Student: The target is the Mod subunit of the type III restriction-modification enzyme EcoPI from Campylobacter, possibly a single domain: MTALLTTFAVYDGIKLTDEPKRVDLEGYEGYYAQKKLYLINENFNGKNLKALVEKIDSDKEFAPEKIVIYEPSFESSRWRELDEVIKNYANKKNLQISLIARH

The starting binder is an antibody Fv: VH: QVQLVQSGAEVKKPGASVKVSCKASGYTFTSYNIHWVRQAPGQGLEWMGEIIPKDGTTNYNEKFNTRVTMTRDTSTSTVYMELSSLRSEDTAVYYCVLDGLAKLDIGGAYWGQGTTVTVSS VL: DIQLTQSPSFLSASVGDRVTITCSASTSVLLMEWYQQKPGKAPKLLIYTTDKLASGVPSRFSGSGSGTEFTLTISSLQPEDFATYYCHQSLYLPLTFGQGTKLEIK

Where is the site?

Tutor: On a mostly helical, lysine-rich surface, spanning roughly Gly46 to Ala63 and Glu81 to Leu95. Binder residues are labelled heavy or light and numbered sequentially along each chain; unlabelled residues are the target's. All structures and outcomes here are computed, not measured. Each variant is compared with the reference, the best design so far.

Student: What does heavy p.Ala102Arg/p.Leu104His do? In CDR-H3, the alanine grazes Asp57 and Lys93, while the leucine touches Ser58 and makes a backbone hydrogen bond with Asp57.

Tutor: It ranks higher and becomes the reference. The arginine packs against Asp57, the histidine against Ser58 and Lys60. Positive charge may suit Asp57, but neither mutation is tested alone.

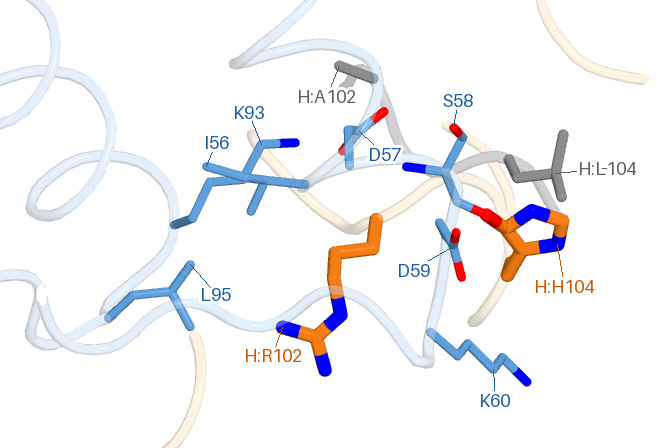
Heavy p.Ala102Arg/p.Leu104His near Asp57, Ser58 and Lys60, with old side chains gray, new ones orange and target residues blue. In every panel, a dashed line is a polar contact in that particular model; the text follows the consensus of the predictions, so the two can differ.

Student: And heavy p.Ile52Lys? This CDR-H2 isoleucine only brushes Asn91.

Tutor: The modelled interface improves greatly, making this the reference. The lysine hydrogen-bonds to Asn91's backbone and side chain, probably because it has the reach and donor group that isoleucine lacks.

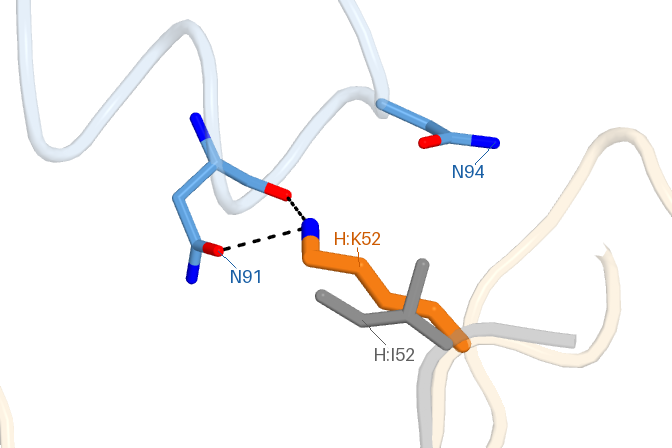
Heavy p.Ile52Lys beside Asn91 and Asn94.

Student: Take heavy p.Ser31Phe/p.Asp99Lys with light p.Leu30Ile/p.Tyr92Glu. Heavy Ser31 grazes Asn94, and heavy Asp99 forms salt bridges with Lys92 and Lys93. Light Leu30 rests on Leu49, Lys50 and Val85, light Tyr92 on Glu84.

Tutor: It scores far below the reference, in a different pose. The phenylalanine and lysine sit by Ser76 and Ser77, while the isoleucine and glutamate meet Lys50. Losing the aspartate's salt bridges may contribute.

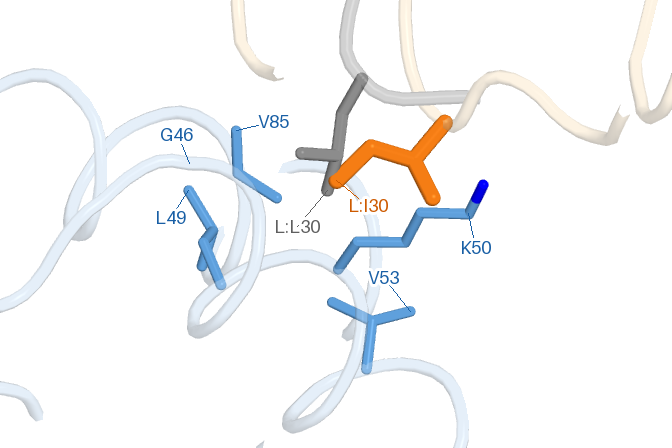
Light p.Leu30Ile with Leu49, Lys50 and Val85.

Student: What about light p.Thr49Tyr, in CDR-L2? The threonine scarcely reaches Lys50 and Glu54.

Tutor: It ranks about level, so the reference stays. The tyrosine packs on Glu54 and Asp57 and hydrogen-bonds with Asp57 and Lys50. Bonds elsewhere to Asn88, Asn91 and Lys92 disappear, perhaps cancelling the gain.

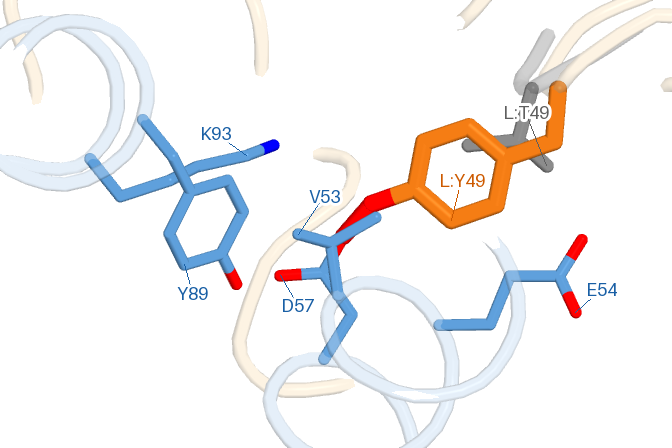
Light p.Thr49Tyr near Glu54 and Asp57.

Student: And light p.Leu30Glu/p.Thr50Glu? The CDR-L1 leucine covers Leu49, Lys50 and Val85; the CDR-L2 threonine skims Lys50.

Tutor: The modelled interface deteriorates sharply. Light Glu50 gains a salt bridge with Lys50, but light Glu30 only grazes Val85, and light Glu33 loses its bridge to Lys92. A carboxylate probably suits the hydrophobic Leu49 and Val85 poorly.

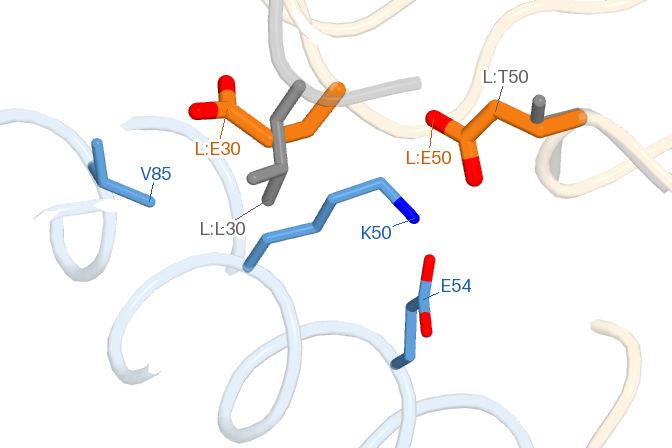
Light p.Leu30Glu/p.Thr50Glu with Lys50, Glu54 and Val85, the old binder laid onto the new pose.

Student: How does light p.Ser90Asn fare? This CDR-L3 serine hydrogen-bonds to Lys92 through backbone and side chain.

Tutor: It ranks lower. Asparagine touches Lys92 without those bonds, suggesting that the small hydroxyl fits where a longer amide cannot.

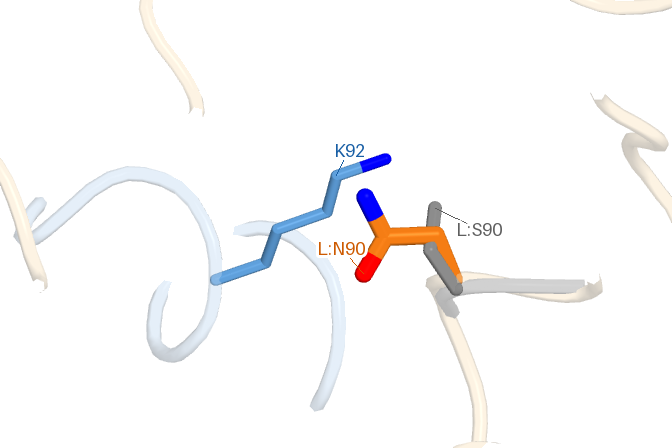
Light p.Ser90Asn beside Lys92.

Student: Consider heavy p.Leu101Pro with light p.Leu31Phe/p.Ser90Met/p.Leu91Phe. Heavy Leu101 has a backbone hydrogen bond to Lys93. Light Leu31 touches Lys50, light Ser90 bonds to Lys92, and light Leu91 lies on Val85, Asn88 and Tyr89.

Tutor: This scores far below the reference, with no reliable placement from which to read contacts. Proline lacks a backbone NH and methionine a hydroxyl, but the cause is unresolved.

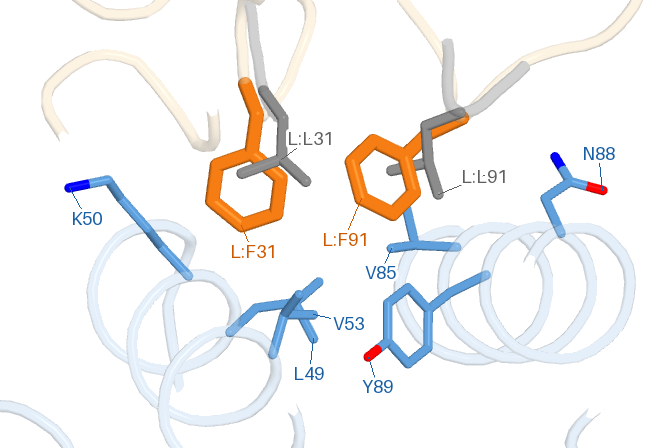
Light p.Leu91Phe/p.Leu31Phe with Lys50, Val85, Asn88 and Tyr89.

Student: What of heavy p.Leu101Ile with light p.Leu30Ala/p.Thr50His/p.Lys52Arg? The leucines contact the target as before, the threonine skims Lys50, and the lysine pairs with Glu54.

Tutor: It ranks much lower. The arginine keeps the Glu54 salt bridge and the histidine meets Lys50, but the isoleucine loses the Lys93 bond and the alanine retains only Val85. Thinner packing may be partly responsible.

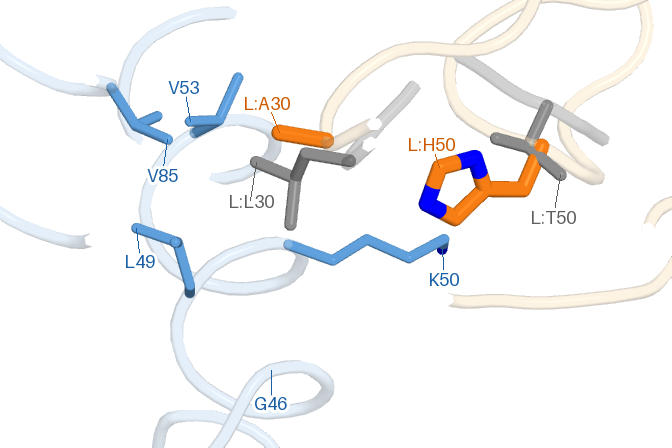
Light p.Leu30Ala/p.Thr50His near Leu49, Lys50 and Val85.

Student: And light p.Leu91Met alone? That CDR-L3 leucine packs on Val85, Asn88 and Tyr89, its backbone bonding to Asn88.

Tutor: The modelled interface deteriorates greatly. Methionine keeps everything but the Asn88 packing, while CDR-H3 loses packing on Lys93 and Ser58. Leucine's branched shape may seat the binder better, though these changes hardly explain so large a drop.

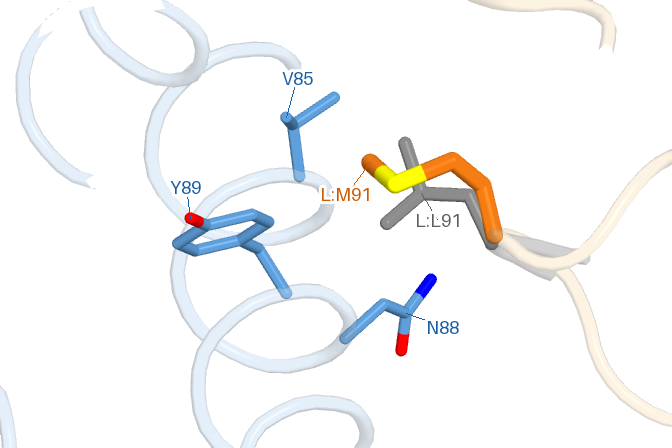
Light p.Leu91Met against Val85, Asn88 and Tyr89.

Student: Now heavy p.Ser31Thr/p.Leu101Met/p.Asp105Pro with light p.Leu30Phe. Heavy Ser31 grazes Asn94, heavy Leu101 bonds to Lys93, heavy Asp105 has no stable contact, and light Leu30 covers Leu49, Lys50 and Val85.

Tutor: It scores above the reference and replaces it. The phenylalanine extends the packing to Gly46 and Glu81, and the methionine lies on Asp57, Lys93 and Leu95. The threonine and proline make little or no contact. Heavy Arg102 gains a backbone bond with Asp57, though heavy His104 leaves Ser58. Broader packing plausibly helps, but no mutation can take sole credit.

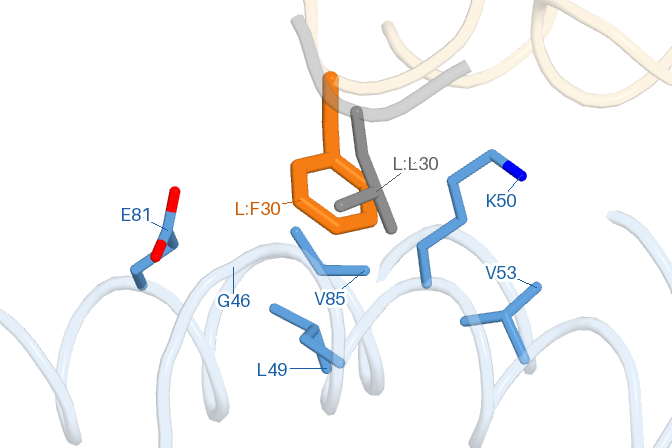
Light p.Leu30Phe with Gly46, Leu49, Lys50, Glu81 and Val85.

Student: What happens with heavy p.Tyr32Pro/p.Arg102Asp and light p.Tyr48Trp/p.Tyr92His? Heavy Tyr32 brushes Lys93, and heavy Arg102 packs and bonds with Asp57. Light Tyr48, in the framework, skims Asp57, and light Tyr92 touches Glu84.

Tutor: The variant ranks far lower. The proline and tryptophan make only glancing contact, and the histidine adds a bond to Asn88. The aspartate leaves Asp57 for a salt bridge with Lys60, and heavy Asp99 loses Lys93. Repulsion from Asp57 may displace CDR-H3.

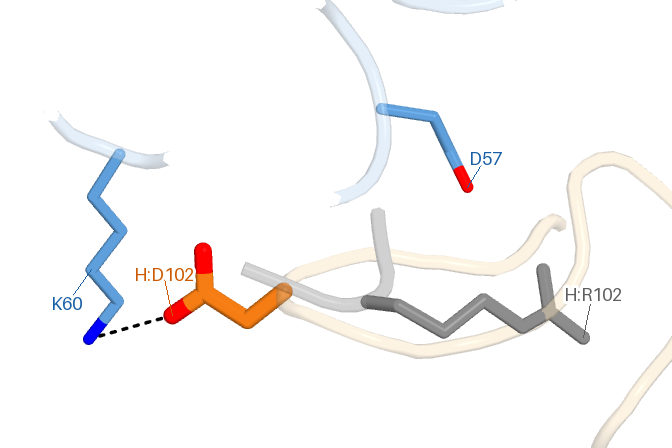
Heavy p.Arg102Asp with Asp57 and Lys60.

Student: And heavy p.Asn33Gly/p.Asp99Ser/p.Gly100Glu with light p.Leu91Gly? Heavy Asn33, in CDR-H1, bonds to the backbone of Asn91 and Lys92. Heavy Asp99 pairs with Lys93, which heavy Gly100 grazes, and light Leu91 covers Val85, Asn88 and Tyr89.

Tutor: It scores far below the reference, and its pose is too uncertain to interpret. Stripping several anchoring side chains together is a likely cause.

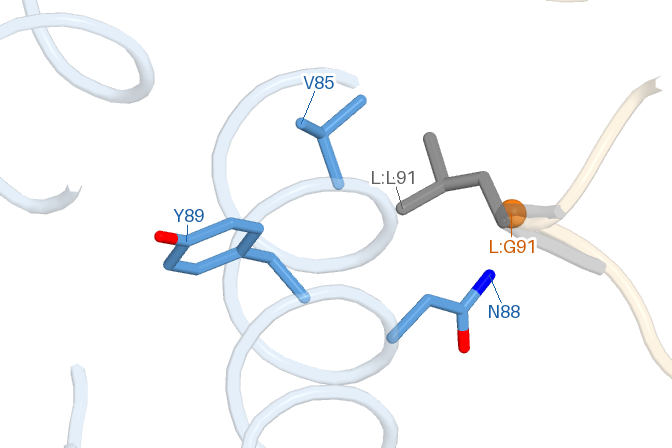
Light p.Leu91Gly with Val85, Asn88 and Tyr89, the variant laid onto the earlier design's pose.

Student: What about heavy p.Asp99Lys by itself? The aspartate holds Lys93 through a salt bridge and a backbone hydrogen bond.

Tutor: The modelled interface deteriorates severely, leaving no dependable pose. Positive charge beside Lys92 and Lys93 presumably turns attraction into repulsion.

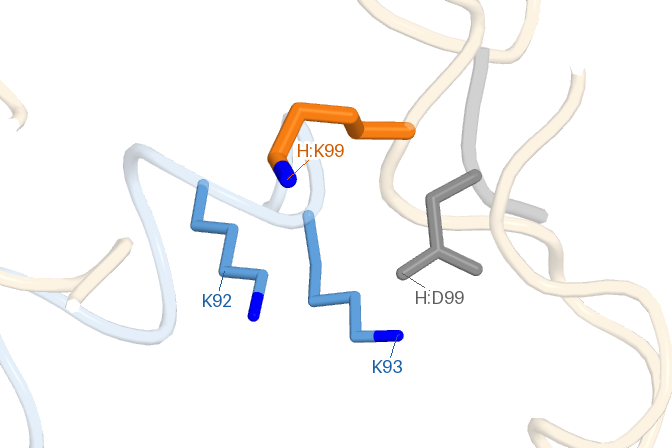
Heavy p.Asp99Lys near Lys92 and Lys93.

Student: How about heavy p.Thr31Ser/p.Lys52Arg/p.Met101Gly/p.Arg102Ser? The threonine grazes Lys93 and Asn94, the lysine bonds to Asn91, the methionine covers Asp57, Lys93 and Leu95, and the arginine holds Asp57.

Tutor: That ranks lower. Heavy Ser31 gains a backbone bond to Asn94, but heavy Arg52 trades Asn91 for packing on Asn94. Heavy Gly101 merely brushes Lys93, and heavy Ser102 shifts to Leu95. Losing Asn91 and Asp57 probably outweighs the gains.

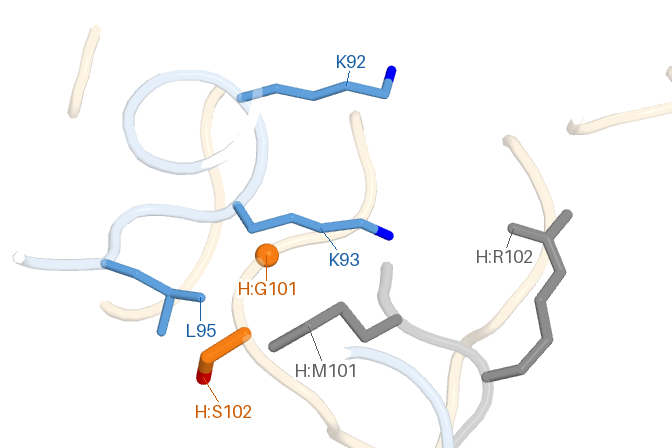
Heavy p.Met101Gly/p.Arg102Ser with Lys92, Lys93 and Leu95, the old binder laid onto the new pose.

Student: And heavy p.Gly100Asn? This CDR-H3 glycine hardly touches Lys93.

Tutor: It scores below the reference. Asparagine adds no contact, while heavy Asp99 loses its backbone bond and heavy Met101 leaves Asp57 and Lys93. Glycine may permit a loop shape that positions both neighbours.

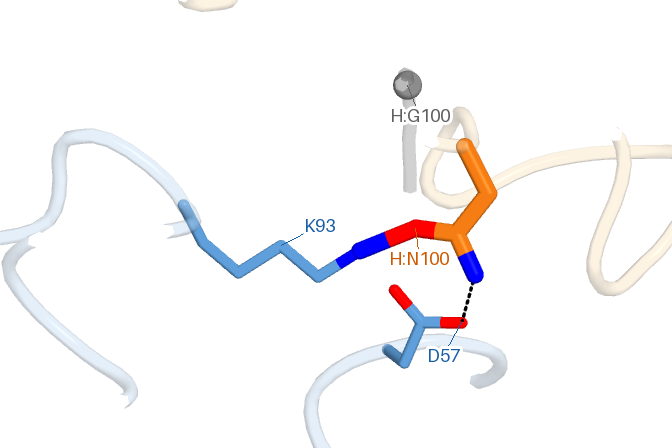
Heavy p.Gly100Asn near Asp57 and Lys93.

Student: Which design is best overall?

Tutor: The one carrying heavy p.Ser31Thr/p.Ile52Lys/p.Leu101Met/p.Ala102Arg/p.Leu104His/p.Asp105Pro and light p.Leu30Phe. It ranks far higher than the start, with a confidently predicted interface.

Its sequence is: VH: QVQLVQSGAEVKKPGASVKVSCKASGYTFTTYNIHWVRQAPGQGLEWMGEIKPKDGTTNYNEKFNTRVTMTRDTSTSTVYMELSSLRSEDTAVYYCVLDGMRKHPIGGAYWGQGTTVTVSS VL: DIQLTQSPSFLSASVGDRVTITCSASTSVFLMEWYQQKPGKAPKLLIYTTDKLASGVPSRFSGSGSGTEFTLTISSLQPEDFATYYCHQSLYLPLTFGQGTKLEIK

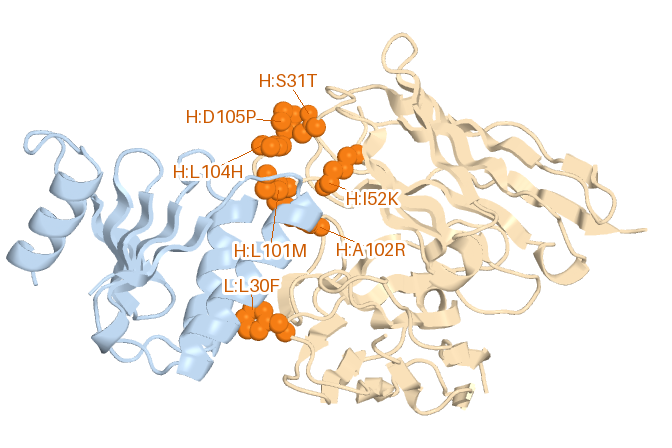
The whole final complex, target pale blue and binder pale orange, with side chains that differ from the start as orange spheres.

Student: So what does this target want from a binder?

Tutor: Around Asn91 to Lys93, the predictions favor precisely placed polar groups: lysine at heavy 52, aspartate at heavy 99 and serine at light 90, with glycine at heavy 100 and leucine at light 91 over Val85 and Tyr89. Each is supported by a single mutation.

Combined variants suggest, less firmly, a large hydrophobe at light 30, methionine at heavy 101 and arginine at heavy 102, facing Asp57. Heavy Asn33 bonds to the target backbone, heavy Lys103 packs along Ile56 to Lys60, and light Glu33 and light Asp51 pair with Lys92 and Lys50, though none is tested alone.

The predictions argue against positive charge at heavy 99 and replacing light Leu91, and probably against acidic or small side chains at light 30 and heavy 102. A new salt bridge or hydrogen bond is not expected to help if it costs these existing contacts.